Computed effects of side-chain changes in a nanobody against a peptidase S24 protein from Sphingomonas

The target was a peptidase S24 protein from Sphingomonas, and the sequence used may be one domain of it. The binder was a single-domain antibody (nanobody). Structures and effects alike were computed from models of the interface, not measured by experiment.

Target: MGIFHRFRVPAPVSPADARSRLDDLASRDKDASLASLSRMLRRRDGYLATFVRDGAPERLERKDRDLLAAYFRVDPFEFGEARDADAAA
Starting nanobody: QVQLVETGGGLVQAGGSLRLSCATSGFTFSNYDMGWYRQAPGKERELVASIFSNGGTFYADSVKGRFTISRDNAKNTISLEMNSLKPDDTAVYYCNILDLAEGGEDNWGQGTQVTVSS

Folding the sequences together gives this model.
């Protein structure tokens, strides 16, 4: 199995698919929970549970998305496009 | 009781290098994910780099390719090698456990000042 090379940024997943992907990765990790991952982001324990369960926020901030992706060793775009803070302000 | 002591800061010209060190005590160091944070005046503290207990690393976009985090489980230390420093890197640098346990009581050290002049 070789490394798959991408010639362009992959298309973003839907917000619902991003929530499902995070939930799946967290549930399979022996050391993580949505609460512990929220603490890793320096947010309240319920932050990622609210994202997964309620879709709030609809999109993760770039810093949060990228740190989660590094933890799980996956492409950041598996967690959707980052929140557009300039437009959403 | 968790204790974290940062050293290695100083004044350096842009393009220069520094190596920060963080001595830790009061917890089983090898079990925890660790990070370096920084805080410039008037800004929130931000994660700069992290090193997970399994050896994986994360870098903020602003420092990627210039900074290198490492850990020494035998000495209970983490280090941050900082190269190609820019004035925007000026801040107080802190180390800490990434995922705080016990209800979020923080045990931040005094930090170490890094000042990068043009």
């Amino acid at each position: 199995m070789g490394i798959f090379h991408r010639f362009r940024v992959p298309a973003p997943v839907s917000p619902a698919d991003a929530r499902s992907r995070l939930d799946d990765l967290a549930s399979r990790d022996k050391d993580a929970s949505l609460a512990s991952l929220s603490r890793m982001l320096r947010r309240r324990d319920g932050y990622l549970a609210t994202f997964v369960r309620d879709g709030a926020p609809e999109r993760l901030e770039r810093k949060d998305r990228d740190l989660l992706a590094a933890y799980f060793r996956v492409d950041p775009f598996e967690f959707g496009e980052a929140r557009d803070a300039d437009a959403a302000a | 009781q968790v204790q974290l002591v940062e050293t290695g800061g100083g004044l350096v010209q842009a393009g220069g290098s520094l190596r920060l060190s963080c001595a830790t005590s009061g917890f089983t160091f090898s079990n925890y994910d660790m990070g370096w944070y920084r805080q410039a005046p008037g800004k929130e503290r931000e994660l700069v780099a992290s090193i997970f207990s399994n050896g994986g690393t994360f870098y903020a976009d602003s420092v990627k390719g210039r900074f290198t985090i490492s850990r020494d489980n035998a000495k209970n230390t983490i280090s941050l090698e900082m190269n190609s420093l820019k004035p925007d890197d000026t801040a107080v640098y802190y180390c800490n456990i990434l995922d705080l346990a016990e209800g979020g009581e923080d045990n931040w050290g005094q930090g170490t000042q890094v000042t990068v002049s043009s």

Residues are numbered sequentially along each chain as shown, not by an antibody scheme. The starting design was modelled against a mostly helical face of the target, with two patches in contact. In the first, Phe52 and Phe58 of CDR2, with framework Leu47, packed against target Leu67, Ala70 and Tyr71, and Phe58 also lay along Asp66. In the second, CDR3 covered target Met40 with Leu98 and Asp99, while Asp106 formed a salt bridge with target Arg42. Framework Tyr37 and Trp108 also contacted Arg42, and the backbones of Ile97 and Leu100 hydrogen-bonded to Arg42 and Arg39. Binder Asp61 sat close to target Asp66, a pairing of like charges. In what follows, the template is the best design up to that point.

1. After D106N, the binder likely bound far more loosely than the template. Asp106, late in CDR3, had formed a salt bridge with target Arg42. The Asn106 mutant gave no binding pose that could be trusted, so its contacts could not be read. Asparagine is close to aspartate in size but carries no charge, and the loss of the ionic pairing with arginine probably mattered. The template was unchanged.

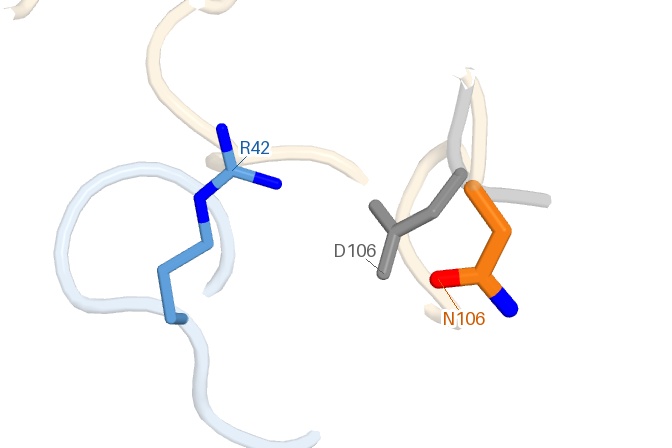
Close-up of D106N laid onto the earlier design's pose, with the old side chain in gray, the new one in orange and target Arg42 in blue. Here and below, any dashes link polar atoms that lie close in one sampled model; the discussion ignores those that don't recur across predictions.

2. The F52E variant was predicted to show far weaker binding than the template. Phe52, in CDR2, had packed against target Ala70 and Tyr71. With Glu52 the model did not settle on a reliable placement. A charged side chain is poorly suited to a greasy, aromatic contact of this kind, which is the likely reason. The template stayed as it was.

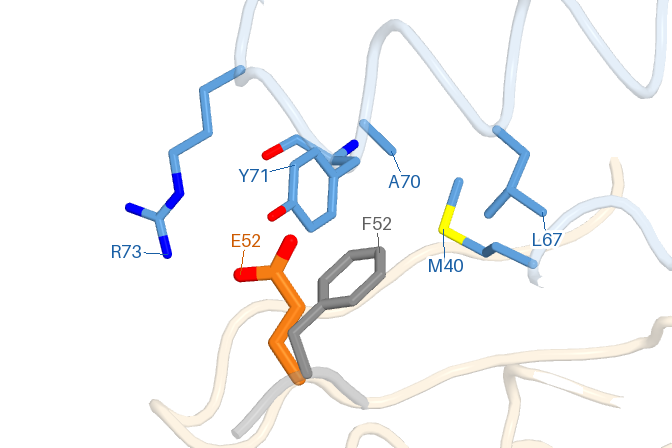
Close-up of F52E laid onto the earlier design's pose, with target Met40, Leu67, Ala70, Tyr71 and Arg73.

3. As a result of S50R, predicted affinity decreased sharply. Ser50, at the start of CDR2, had only grazed target Leu67. The Arg50 mutant had no dependable pose. Arginine is much larger than serine and charged, and it was probably hard to accommodate beside a hydrophobic leucine. The change was not kept.

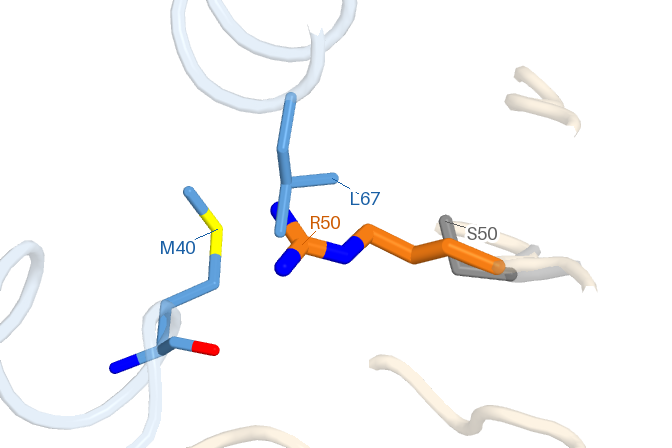
Close-up of S50R laid onto the earlier design's pose, with target Met40 and Leu67.

4. Once the S53N/L98Y/A101K variant was adopted, the binder was predicted to bind the target more tightly. Ser53 (CDR2) and Ala101 (CDR3) had made no steady contact, while Leu98 (CDR3) had packed on target Met40. In the mutant, Asn53 just grazed target Asp31, Tyr98 still covered Met40, and Lys101 lay against Asp31 with a backbone-to-backbone hydrogen bond. Elsewhere, Phe52 reached Met40, the Asn54 side chain hydrogen-bonded to the backbone of Tyr71, and Leu100 packed on Ala32. The backbone hydrogen bonds of Ile97 and Leu100 were lost, as was the close approach of Asp61 to Asp66. A lysine beside an aspartate is a favorable match of charge, but the three changes were made together and their shares cannot be separated. All three were carried forward in the new template.

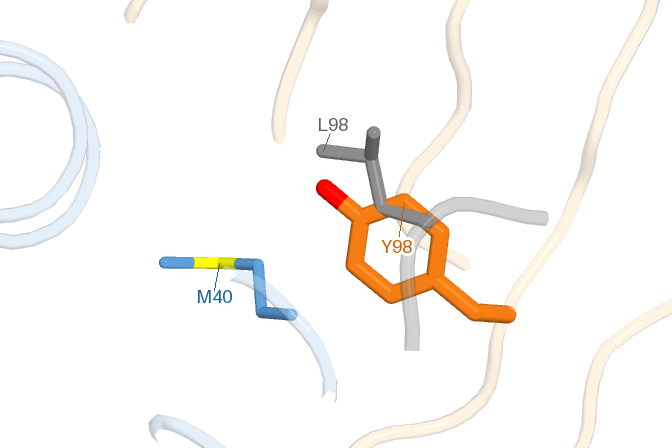
Close-up of L98Y, with the old binder laid onto the new pose and target Met40 shown.

5. After G56S, the binder likely bound far more loosely. Gly56, in CDR2, had lightly touched target Ala70 and Arg73. The Ser56 mutant yielded no pose worth interpreting. Serine is small, but it is still larger than glycine, and this tight spot may have had no room for a side chain. The template remained the triple mutant.

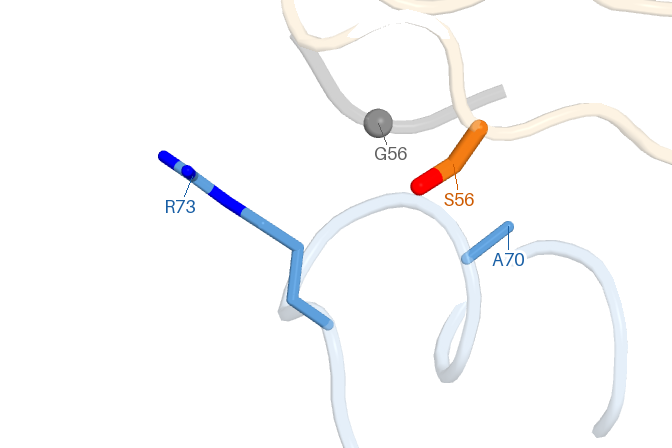
Close-up of G56S, with target Ala70 and Arg73.

6. The G104L variant was predicted to show far weaker binding than the template. Gly104, in CDR3, had brushed target Ser36 and Arg39, and Leu104 made no steady contact at all. Contacts disappeared elsewhere too: Phe52 no longer packed on Met40, and Leu100 left both Ala32 and Met40. The bulkier residue probably disturbed how the loop lay on the target. Gly104 was retained.

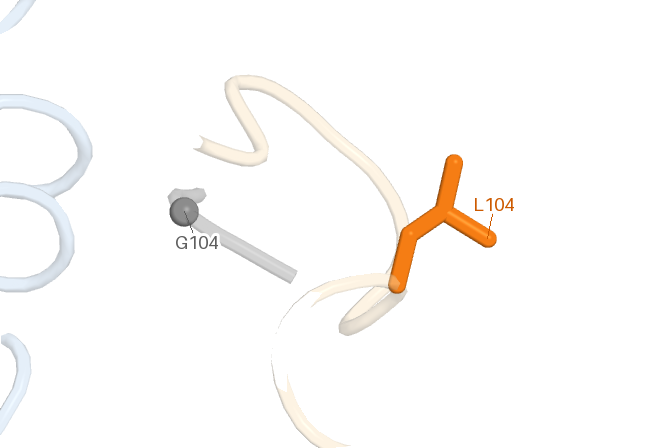
Close-up of G104L, with the old binder laid onto the new pose and no target residue near enough to be drawn.

7. As a result of D106E, predicted affinity decreased, though less severely than in the mutants so far that lost ground. Glu106 kept the salt bridge that Asp106 had made with target Arg42. The listed contacts therefore do not explain the loss. Glutamate has the same charge on a longer side chain, and that extra length may have suited the site less well. Asp106 stayed in the template.

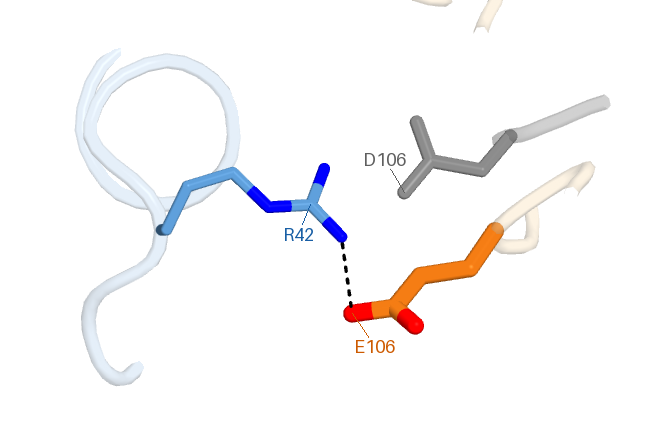
Close-up of D106E, with target Arg42.

8. With the K101H variant, the binder was predicted to bind the target far more loosely. Lys101, one of the changes carried forward in CDR3, had packed on target Asp31 and shared a backbone-to-backbone hydrogen bond with it. His101 gave up both and instead made a backbone hydrogen bond to Arg39. The Asn54 hydrogen bond to the Tyr71 backbone also vanished, along with Leu100 packing on Ala32 and Leu37. Histidine is shorter than lysine and mostly uncharged at neutral pH, so it was probably a poorer partner for Asp31. Lys101 was retained.

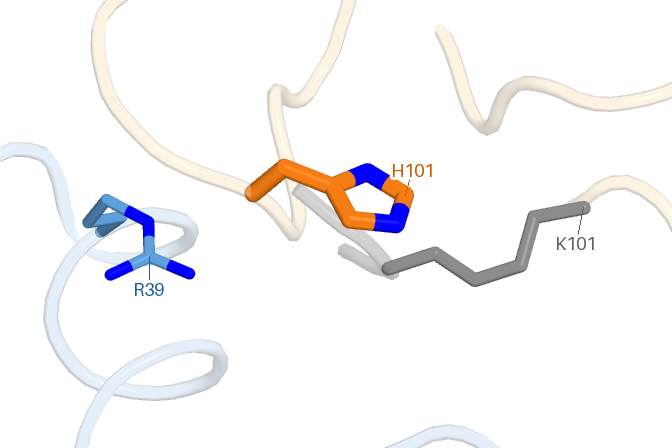
Close-up of K101H, with the old binder laid onto the new pose and target Arg39 shown.

9. After F58L, the binder likely bound far more loosely. Phe58, at the end of CDR2, had packed on target Asp66, Leu67 and Ala70. The Leu58 mutant could not be placed with confidence. Leucine is hydrophobic too, so the missing feature was probably the broad, flat aromatic ring. Phe58 stayed in place.

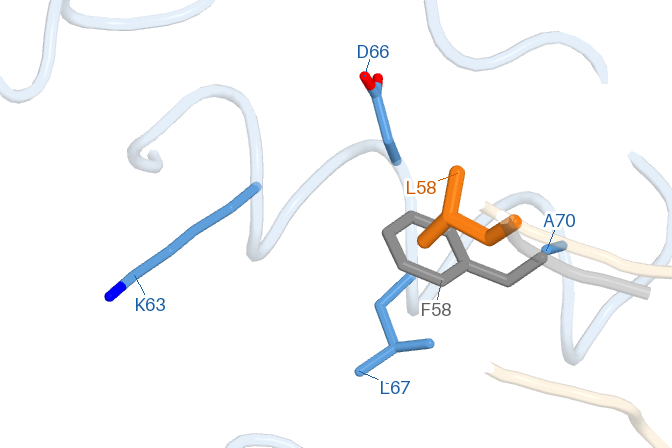
Close-up of F58L, with target Lys63, Asp66, Leu67 and Ala70.

10. The N54T variant was predicted to show far weaker binding than the template. In CDR2, the Asn54 side chain had hydrogen-bonded to the backbone of target Tyr71, while its own backbone hydrogen-bonded to Arg73 and the residue packed there. In the mutant the whole pose shifted: Thr54 hydrogen-bonded to and packed on Asp31 instead. Phe52 moved as well, losing Met40, Leu67 and Ala70 for Asp31 and Ala32. Threonine lacks the amide group of asparagine and probably could not replace its contacts. Asn54 was kept.

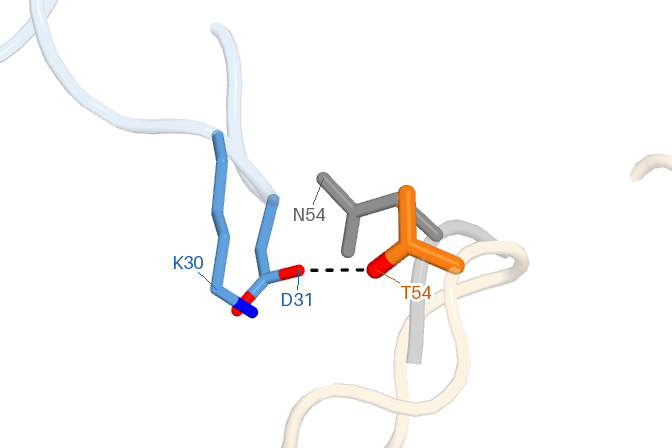
Close-up of N54T, with the old binder laid onto the new pose and target Lys30 and Asp31 shown.

11. As a result of L100P, predicted affinity increased. Leu100, in the middle of CDR3, had packed on target Ala32, Ser36, Leu37, Met40 and Tyr71, with a backbone hydrogen bond to Ser36. Pro100 touched less, packing on Met40 and making a backbone hydrogen bond to Arg39. Its neighbor Lys101 now formed a salt bridge with Asp31 and a backbone hydrogen bond to Arg39, in place of its earlier backbone-to-backbone bond. Asn54 packed on Tyr71 rather than Arg73, and Tyr98 lost Met40. Proline is rigid and may have held the loop in a shape that favored the lysine pairing. Pro100 joined the template.

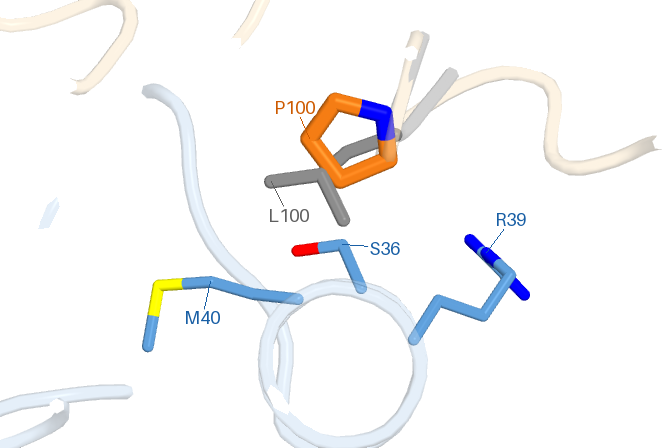
Close-up of L100P, with the old binder laid onto the new pose and target Ser36, Arg39 and Met40 shown.

12. With the G56R variant, the binder was predicted to bind the target far more loosely. Gly56 again had only light contact with target Ala70 and Arg73, and the Arg56 mutant gave no usable pose. Arginine is large and would bring a positive charge close to Arg73, a likely source of repulsion. Gly56 was retained.

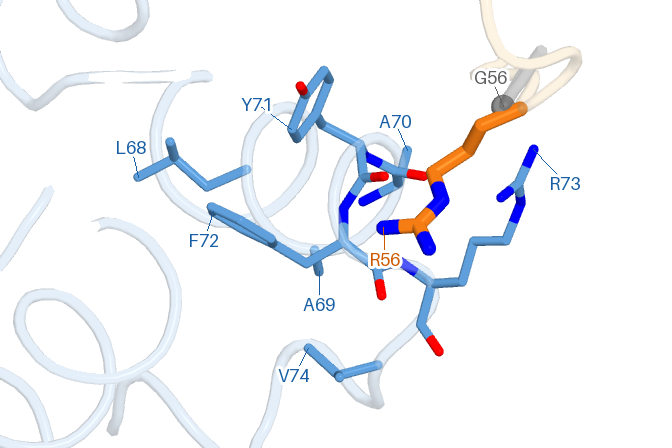
Close-up of G56R laid onto the earlier design's pose, with target Leu68, Ala69, Ala70, Tyr71, Phe72, Arg73 and Val74.

13. After G103W, the binder likely bound far more loosely. Gly103, in CDR3, had slightly touched target Arg39. With Trp103 the modelled placement was not reliable. Tryptophan is the largest side chain, and it was probably too bulky for this part of the loop. The template did not change.

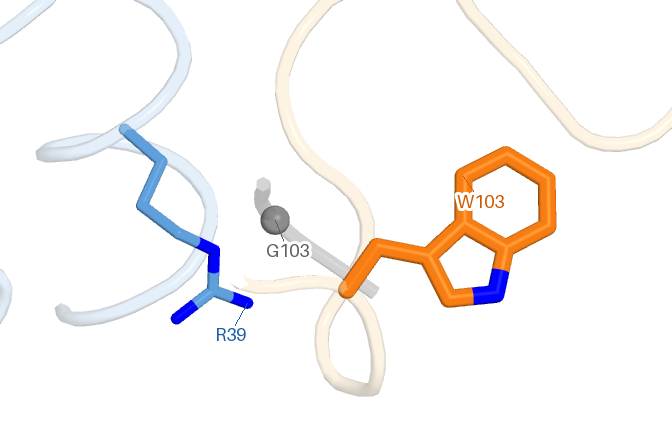
Close-up of G103W, with target Arg39.

14. The F58Y variant was predicted to show stronger binding than the template. Tyr58 kept every contact Phe58 had made, packing on target Asp66, Leu67 and Ala70, and framework Leu47 now also packed on Lys63. Tyrosine keeps the aromatic ring and adds a polar hydroxyl, which probably suits a site that mixes greasy and charged residues. Tyr58 was carried forward.

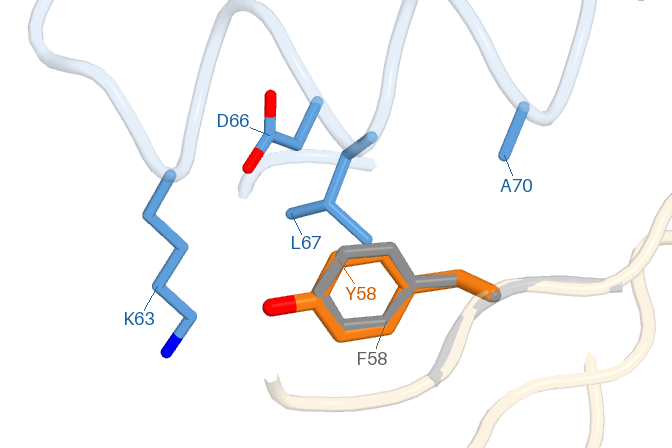
Close-up of F58Y, with target Lys63, Asp66, Leu67 and Ala70.

15. As a result of G56Y/N96Y/D106Y, predicted affinity decreased sharply. Gly56 had lightly touched Ala70 and Arg73, whereas Asn96 and Asp106, both in CDR3, had held target Arg42 by a hydrogen bond and a salt bridge. The mutant had no trustworthy pose. Tyrosine cannot supply the negative charge of Asp106, but with three changes at once the loss cannot be pinned on any one of them. None was kept.

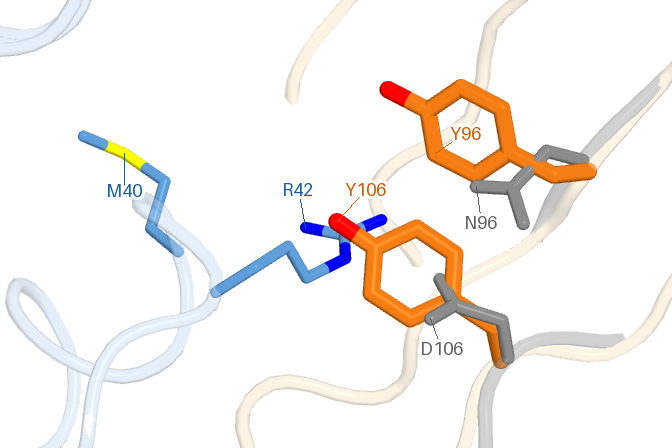
Close-up of N96Y and D106Y laid onto the earlier design's pose, with target Met40 and Arg42.

16. With the G56R variant, this time alongside Tyr58, the binder was predicted to bind the target far more loosely. Gly56 had the same light contacts with Ala70 and Arg73 as before, and Arg56 again left no pose to interpret. The new tyrosine did not make arginine tolerable here, and its size and charge remain the likely obstacles. Gly56 stayed.

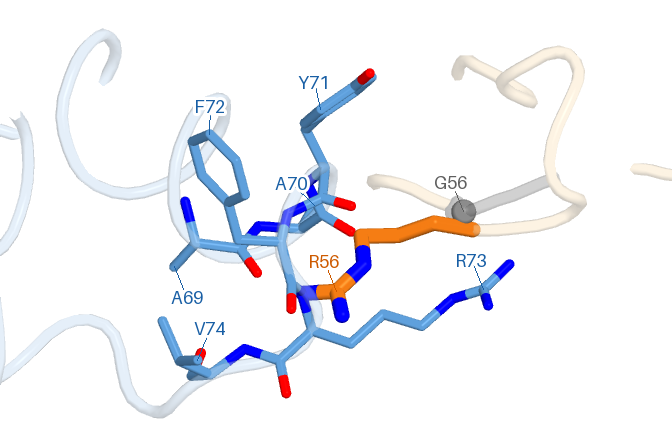
Close-up of G56R laid onto the earlier design's pose, with target Ala69, Ala70, Tyr71, Phe72, Arg73 and Val74.

17. After F52L, the binder likely bound far more loosely. Phe52 had by now packed on target Met40, Leu67, Ala70 and Tyr71. No firm pose emerged for Leu52. Since leucine is also hydrophobic, greasiness alone was apparently not enough, and the aromatic ring was probably needed. Phe52 was retained.

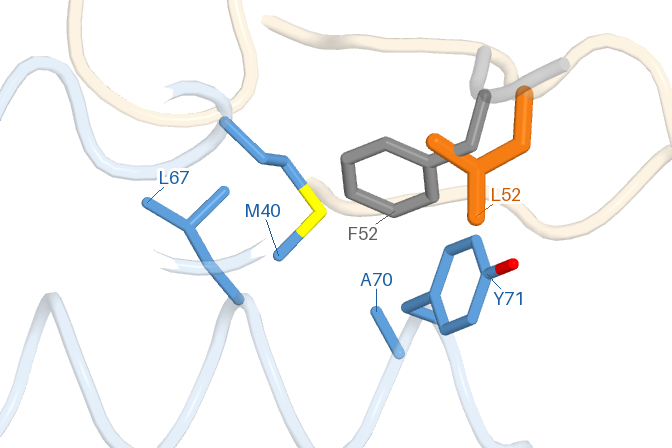
Close-up of F52L laid onto the earlier design's pose, with target Met40, Leu67, Ala70 and Tyr71.

18. The E102S variant was predicted to show far weaker binding than the template. Glu102, in CDR3, had skimmed target Arg39, and Ser102 did the same. The visible losses lay elsewhere: Leu47 left Lys63, Phe52 left Leu67 and Pro100 left Met40. Removing a negative charge near an arginine may have contributed, but the contacts at this position do not account for so large an effect. Glu102 was kept.

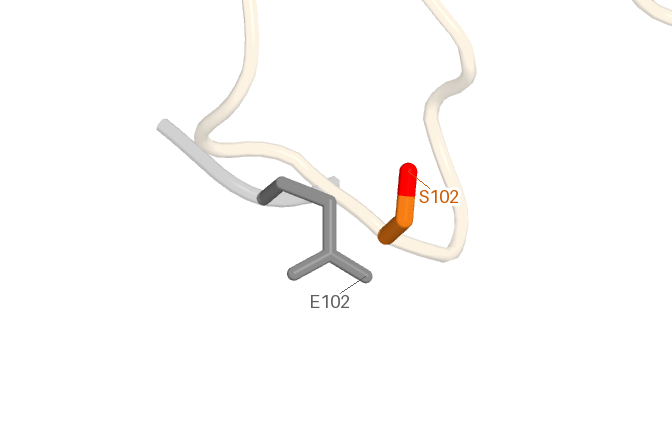
Close-up of E102S, with no target residue near enough to be drawn.

The best design overall was therefore the one reached with F58Y. It carried S53N/F58Y/L98Y/L100P/A101K relative to the start and was predicted to bind far more tightly than the starting nanobody.

Final nanobody: QVQLVETGGGLVQAGGSLRLSCATSGFTFSNYDMGWYRQAPGKERELVASIFNNGGTYYADSVKGRFTISRDNAKNTISLEMNSLKPDDTAVYYCNIYDPKEGGEDNWGQGTQVTVSS

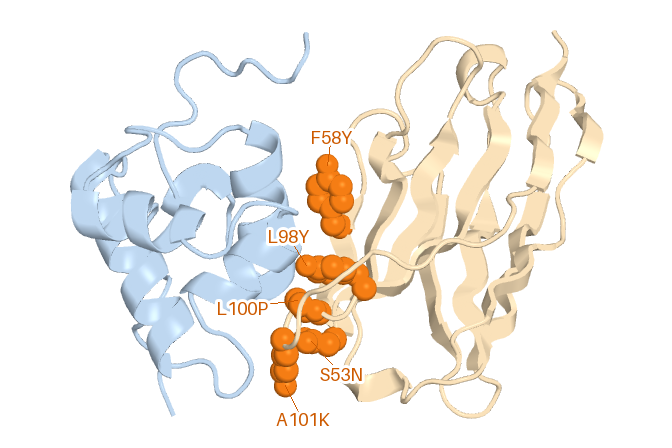
The whole final complex, with the target in pale blue, the binder in pale orange and the side chains that differ from the start as orange spheres.

The predictions favored a binder that meets this target with two kinds of chemistry. Over target Met40, Leu67, Ala70 and Tyr71, they favored aromatic rings in CDR2: phenylalanine at 52, where glutamate and leucine both fared far worse, and tyrosine at 58, ahead of phenylalanine and well ahead of leucine. Asparagine at 54 was favored over threonine for its contacts with Tyr71 and Arg73. Around the charged residues, aspartate at 106 was favored opposite Arg42. Neutral asparagine did far worse there, and glutamate also lost ground despite keeping the salt bridge. Lysine at 101 suited Asp31 better than histidine, and proline at 100 was favored over leucine.

Some lessons are less certain. Asn53, Tyr98 and Lys101 arrived together, so the separate value of the first two is unknown, and the case for Asn96 rests only on a mutant with other changes. Glu102 appeared worth keeping for reasons the contacts do not show. What the predictions most clearly advised against was added bulk at tight positions: arginine at 50, serine or arginine at 56, tryptophan at 103 and leucine at 104.